Antibody substitutions against a DUF2187 domain-containing protein

The target, a DUF2187 domain-containing protein from Lactobacillaceae, or one domain of it: MAVELKIGDYVAGKKFASLEHDFKGEIEKVYENSVLILIKEFQKADEPIVNEYNHRAVVRKDDAKLIKAAPKPKVVPEKED

The starting antibody Fv: VH: QVQLVQSGAEVKKPGSSVKVSCKASGGFDPAARHSWVRQAPGQGLEWMGGIIKALDILNYAQKFQGRVTITADESTSTAYMELSSLRSEDTAVYYCARSGIVFSDEDGYYIWGQGTMVTVSS VL: DIQMTQSPSTLSASVGDRVTITCRASQSIKHLLAWYQQKPGKAPKLLIYKASSLQSGVPSRFSGSGSGTEFTLTISSLQPDDFATYYCQQASLSSSTFGGGTKVEIK

This is the structural model for those sequences.
Amino acid sequence: MAVELKIGDYVAGKKFASLEHDFKGEIEKVYENSVLILIKEFQKADEPIVNEYNHRAVVRKDDAKLIKAAPKPKVVPEKED
Amino acid sequence: QVQLVQSGAEVKKPGSSVKVSCKASGGFDPAARHSWVRQAPGQGLEWMGGIIKALDILNYAQKFQGRVTITADESTSTAYMELSSLRSEDTAVYYCARSGIVFSDEDGYYIWGQGTMVTVSS
Amino acid sequence: DIQMTQSPSTLSASVGDRVTITCRASQSIKHLLAWYQQKPGKAPKLLIYKASSLQSGVPSRFSGSGSGTEFTLTISSLQPDDFATYYCQQASLSSSTFGGGTKVEIK
């Protein structure tokens, strides 16, 4: 019973080998098996690596745990593209 | 399976440029690291640079800074490496390689192109 | 750039031998190290990633260990297919460096 992650969701991202600690941030893109997270919260010890990553990380969907869901888009105004 | 197919061998004169292409048959993965590695005859592997489109990251080895340009065209699933101001010591096989979708600094290059021989002769 | 020092540069061994190849990083790379096998005229083949994780399809006689600055690739019982050149690689998000290679030759 997996929660479907979407753009704007605030998530906890599981650390990976370059980072020493888990991080938190907002989903910017959703791929088939992963998400791109804009890192908002991270431990200071990880700052050099976070800077190297341009404050972004791509993690598996299973490694991103929902903290706060993005507001659902309003139905009436819809932007076509 | 995903395959990386590179452009054909090239013979170049000193001072010119070469642009090698690398097409991903299974599609371009913007979250993967797409790297270029070369190997001169009888020599070891030498990393030239890499790109991760999803992270807006583009890095070059110090040795090649200023001479190498790495780009990717997602619409054609093709990565490119251009090396300018060619010298005889740039004679090598040039490989493209791809690492994992996530944690590319944790995964190795599990997919390699077939290599492109570039010969620079005066 | 991080320097990777690989030793030995050449190693003579017989089928059945235990082979150990070492790689030393100029500064800590934690576990961000991969091992490759390359045969003449072929692209490298990934054997080990994250210092000790065996790539799918690689025989279990290959193993990797180490962290920080010292790493080893071990072939527990050398087979005829294992005569090749082996490379270590450190990979961070911003850069990568290969070791100089170890040619494993038949004794």

The site includes a target strand carrying V58, V59 and R60, a loop from K14 to E20, and a helix bearing E52 and Y53. Antibody residues are marked heavy-chain or light-chain and numbered sequentially along each chain; all others belong to the target. Every structure and binding effect here is computed, not measured. Each mutant is compared with its template, the best design so far.

The first mutant combines heavy-chain F103->V and D105->I in CDR-H3. The phenylalanine rests against target F16 and V59, while the aspartate grazes S18 and Y53. Predicted binding is unchanged, and the template stays. Valine keeps both partners and isoleucine meets A17 and Y53, suggesting that the aromatic ring is dispensable.

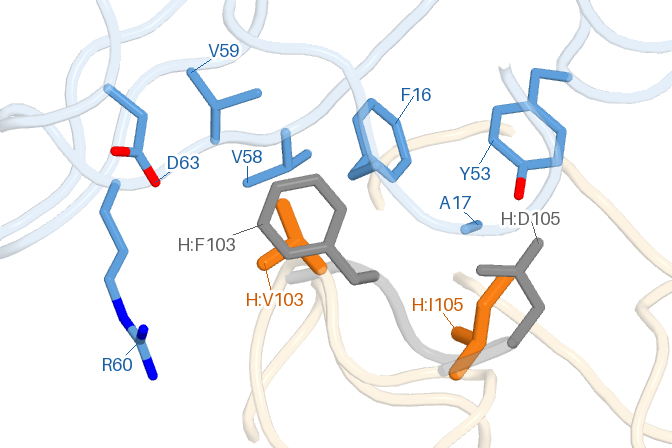
Heavy-chain F103->V and D105->I near F16, Y53 and V59, with old side chains gray, new ones orange and target residues blue. Only one of the repeated predictions is pictured each time, with dashes for its possible hydrogen bonds; a bond that most other predictions lack is treated as absent in the text.

Heavy-chain I101->V and V102->S replace an isoleucine that brushes target V58 and a valine lying against V58 and V59. This mutant ranks level with the template and is not kept. Both new residues touch the target only lightly, so the lost packing seems to matter little here.

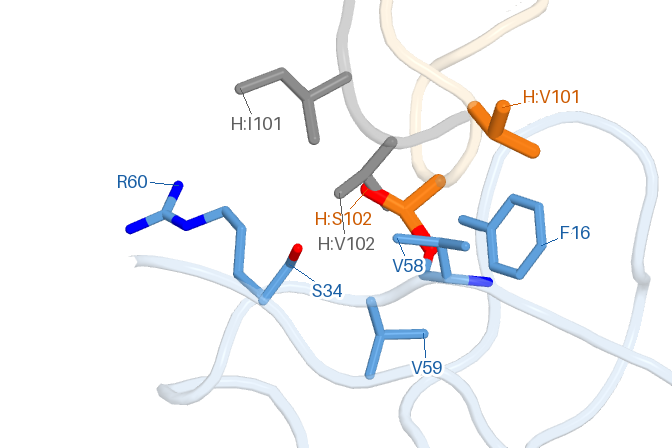
Heavy-chain I101->V and V102->S near target V58, V59 and R60.

Heavy-chain A54->K and F103->A change an alanine skimming target Y31, L36 and V58, and the ring against F16 and V59. Predicted binding is reduced, so both are dropped. No reliable pose emerges; lysine may be too large for the space.

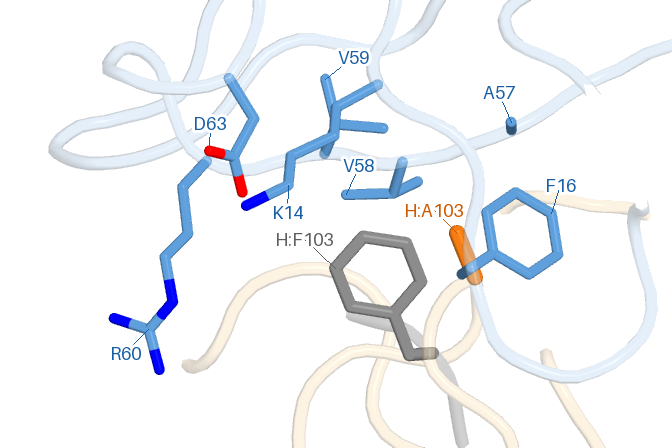
Heavy-chain F103->A near target F16 and V59.

The same positions, with the same original contacts, next take heavy-chain A54->L and F103->T. The pair ranks worse and is discarded. Its placement is uncertain, though crowding by leucine is plausible.

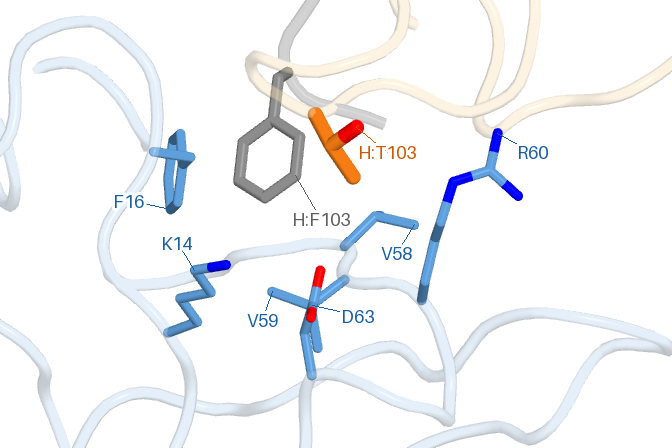
Heavy-chain F103->T near target F16 and V59.

Heavy-chain D105->I comes with light-chain H31->Y. The aspartate grazes target S18 and Y53, and the histidine grazes A17. The ranking holds steady, as does the template. Isoleucine lies against R60, tyrosine finds no lasting partner, and heavy-chain E106 loses its hold on A17, so gains and losses may cancel.

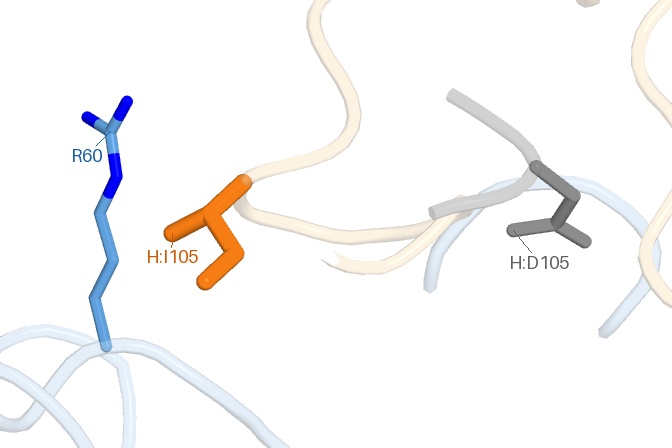
Heavy-chain D105->I beside target R60, with the old binder overlaid on the new pose.

In CDR-L3, light-chain S92->Y and L93->R replace a serine just reaching target E52 and a leucine against E52 and Y53. Predicted binding is improved, and this mutant becomes the template. Tyrosine contacts S18 and hydrogen-bonds to it through its own backbone, while arginine forms a salt bridge with E52. Heavy-chain R33 gains a hydrogen bond to Y53, although heavy-chain E106 leaves A17. Gripping loop and helix together probably helps, but neither substitution can be credited alone.

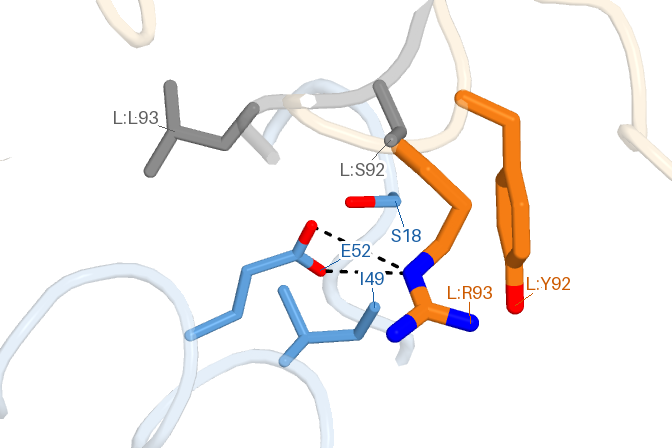
Light-chain S92->Y and L93->R near target S18, I49 and E52, with the old binder overlaid on the new pose.

Heavy-chain I57->P and V102->M alter two residues that now rest on target Y53. With predicted binding unchanged, neither is retained. Proline loses steady contact, while methionine meets F16 and other residues settle on Y31 and V58, perhaps compensating.

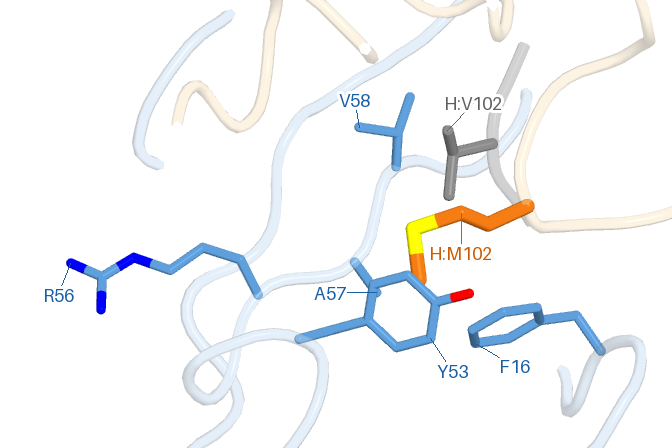
Heavy-chain V102->M near target F16 and Y53.

Heavy-chain A54->V and light-chain R93->V replace the alanine skimming target Y31 and L36 and the arginine paired with E52. The mutant ranks worse and is set aside. Its pose is unreliable, but extra bulk at the alanine, loss of the charge, or both could be responsible.

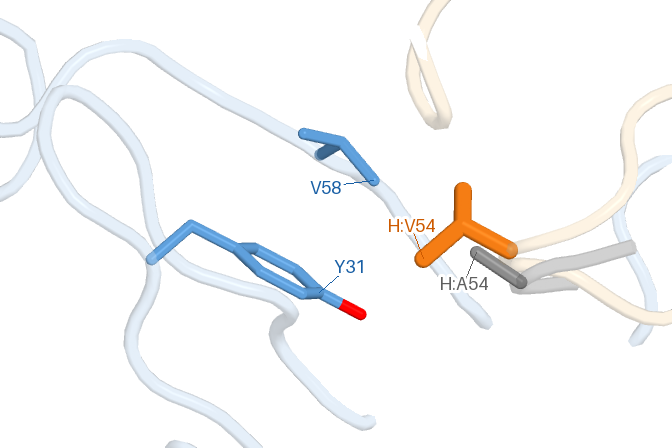
Heavy-chain A54->V near target Y31 and V58.

Heavy-chain L55->W accompanies light-chain R93->H. The leucine touches target R56 and makes a backbone hydrogen bond to N54; the arginine pairs with E52. Predicted binding is greatly reduced, and the template stands. The new contacts cannot be assigned, though tryptophan may be too bulky beside the strand.

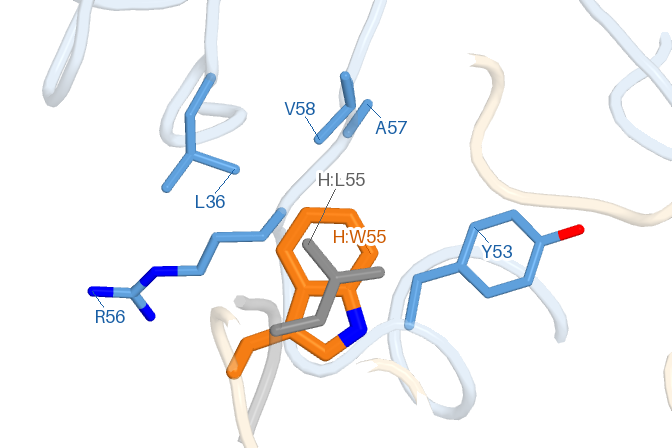
Heavy-chain L55->W near target L36, R56 and V58.

Light-chain L32->Y and S94->Y replace a leucine against target A17 and S18 and a serine hydrogen-bonded to E52 through both backbone and side chain. This pair ranks worse and is dropped. No dependable pose results; tyrosine may be unable to reproduce serine's short reach to E52.

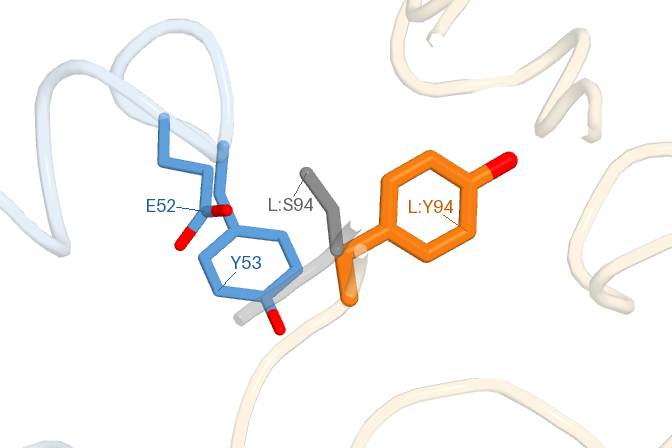
Light-chain S94->Y near target E52 and Y53.

Heavy-chain A31->S and D105->S change an alanine on target V58 and an aspartate brushing R60. Predicted binding is unchanged, leaving the template in place. The first serine keeps V58 and the second has no steady partner, so little seems to be disturbed.

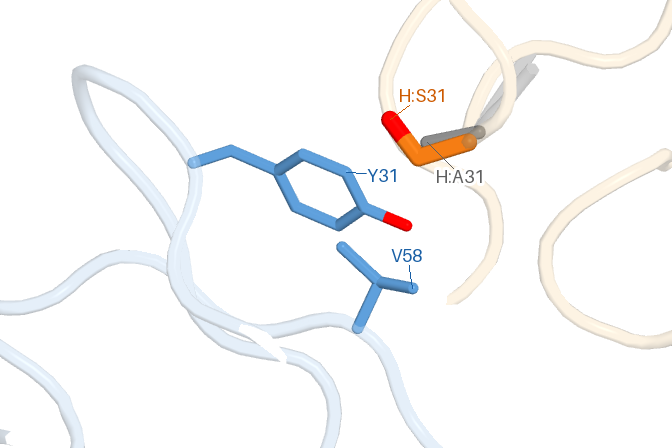
Heavy-chain A31->S near target Y31 and V58.

Heavy-chain L55->I and F103->D replace the leucine at target N54 and R56 and the ring now against F16, Y53 and A57. The mutant ties with the template and is not adopted. Isoleucine contacts Y53 and R56, while aspartate sits near the like-charged D63. These contacts do not explain why the likely repulsion costs so little.

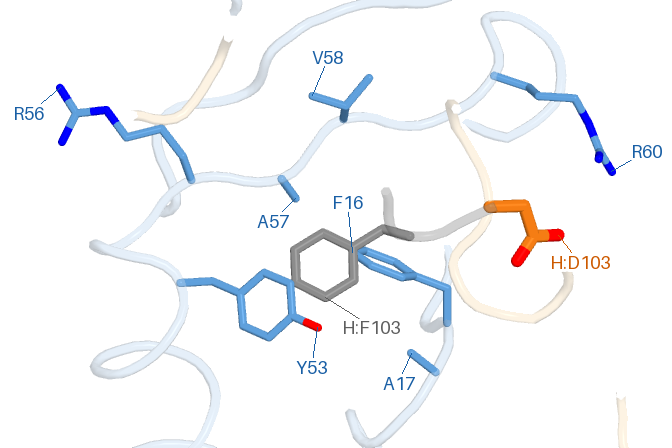
Heavy-chain F103->D near target F16, Y53 and A57.

Light-chain Y92->D and S94->T change residues hydrogen-bonded to target S18 and E52, respectively. The rank is about the same, so the template remains. Aspartate bonds to S18 and threonine preserves the bonds to E52, probably because it also offers a short hydroxyl side chain. Heavy-chain R33 loses its bond to Y53.

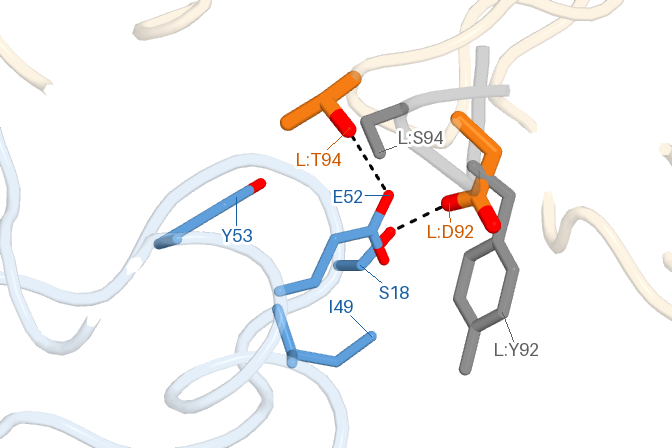
Light-chain Y92->D and S94->T near target S18, E52 and Y53.

Heavy-chain F103->Q and light-chain R93->I remove the ring against target F16, Y53 and A57 and the charge paired with E52. Predicted binding is unchanged, and neither carries forward. Glutamine keeps F16, while isoleucine has no stable contact. The salt bridge therefore appears not to be essential.

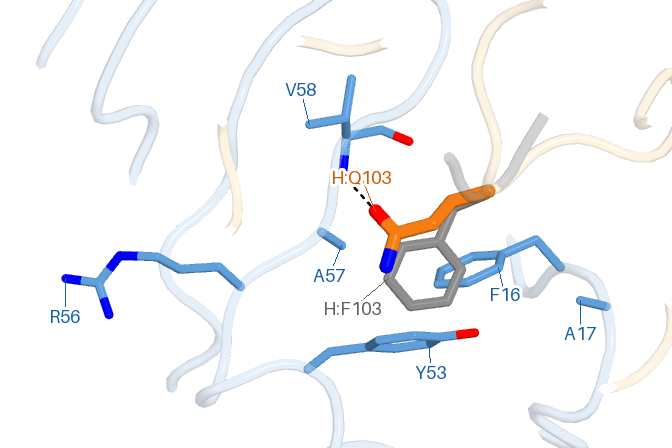
Heavy-chain F103->Q near target F16, Y53 and A57.

Heavy-chain V102->P and light-chain L32->R replace a valine on target Y53 and a leucine on A17 and S18. The mutant ranks alongside the template, which stays. Proline makes no lasting contact and heavy-chain R33 releases Y53, but arginine hydrogen-bonds to the A17 backbone, possibly an even trade.

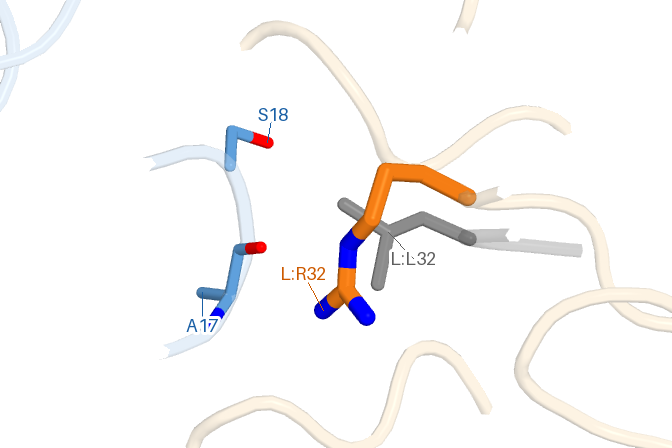
Light-chain L32->R near target A17 and S18.

Heavy-chain I101->V and light-chain L32->W change an isoleucine against target V58 and the leucine on A17 and S18. This mutant ranks better and becomes the template. Valine only grazes V58, whereas tryptophan covers S18 and E20 and hydrogen-bonds to E20. Heavy-chain L55 gains F16 and A57, while light-chain K30 loses its salt bridge to E20. A broad ring with a hydrogen-bond donor plausibly suits this loop, although tryptophan is not tested alone.

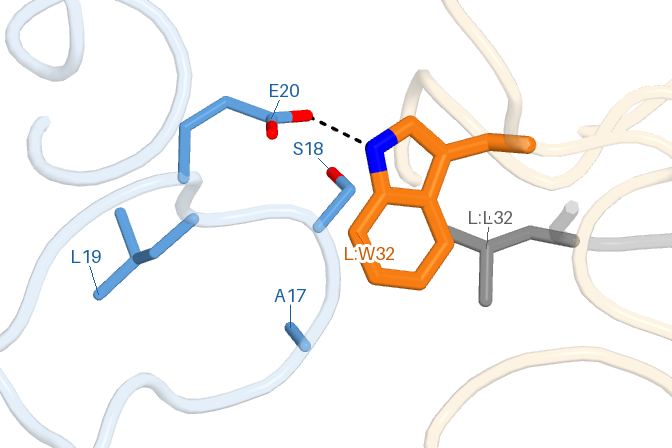
Light-chain L32->W near target A17, S18 and E20.

Heavy-chain V102->S and F103->E replace a valine now skimming target V59 and R60 and a ring resting on R60. Predicted binding is greatly improved, and both join the template. Serine contacts V59 and hydrogen-bonds to D63 and the R60 backbone. Glutamate lies against K14 and K15, whose positive charges probably suit it. Heavy-chain D29 gains a salt bridge to R60, and heavy-chain S104 a backbone hydrogen bond to D63. The same serine brings no gain in the second mutant, so any benefit seems to depend on glutamate or the altered template.

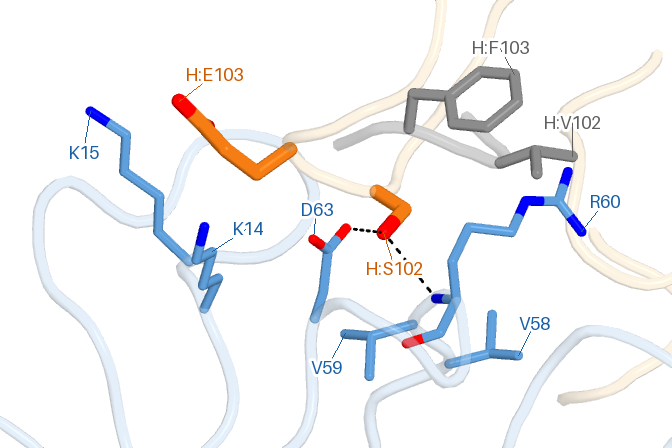
Heavy-chain V102->S and F103->E near target K14, K15, R60 and D63, with the old binder overlaid on the new pose.

The best design overall: VH: QVQLVQSGAEVKKPGSSVKVSCKASGGFDPAARHSWVRQAPGQGLEWMGGIIKALDILNYAQKFQGRVTITADESTSTAYMELSSLRSEDTAVYYCARSGVSESDEDGYYIWGQGTMVTVSS VL: DIQMTQSPSTLSASVGDRVTITCRASQSIKHWLAWYQQKPGKAPKLLIYKASSLQSGVPSRFSGSGSGTEFTLTISSLQPDDFATYYCQQAYRSSSTFGGGTKVEIK

It carries heavy-chain I101->V, V102->S and F103->E with light-chain L32->W, S92->Y and L93->R. It ranks far better than the start, and its interface is confidently predicted.

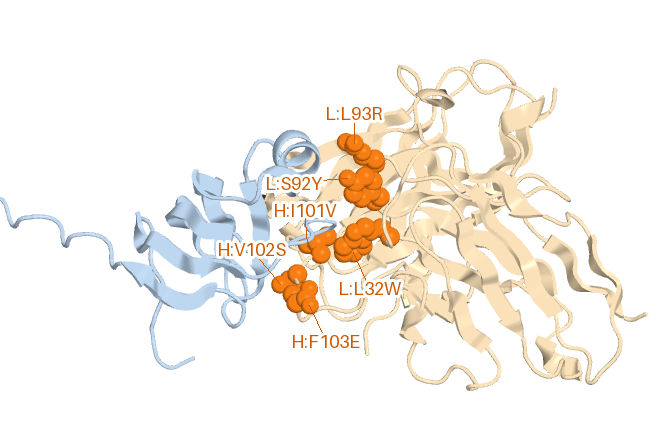
The final complex, with the target pale blue, the binder pale orange and substituted side chains as orange spheres.

For this target, the predictions favor a hydrophobic center with polar contacts around it. Compact heavy-chain P30, A31 and A54 cover target Y31 and V58, while aliphatic heavy-chain L55 spans F16, L36 and the strand. CDR-H3 does best with small hydroxyl residues at heavy-chain 102 and 104 for target D63, and acids at heavy-chain 103 and 105 for K14, K15 and R60. Light-chain W32 and Y92 hold the loop around target S18, while light-chain R93 and a serine or threonine at light-chain 94 meet E52. The predictions argue against enlarging heavy-chain A54, placing tryptophan at heavy-chain 55, or putting tyrosines at light-chain 32 and 94 together, though each warning rests on paired substitutions.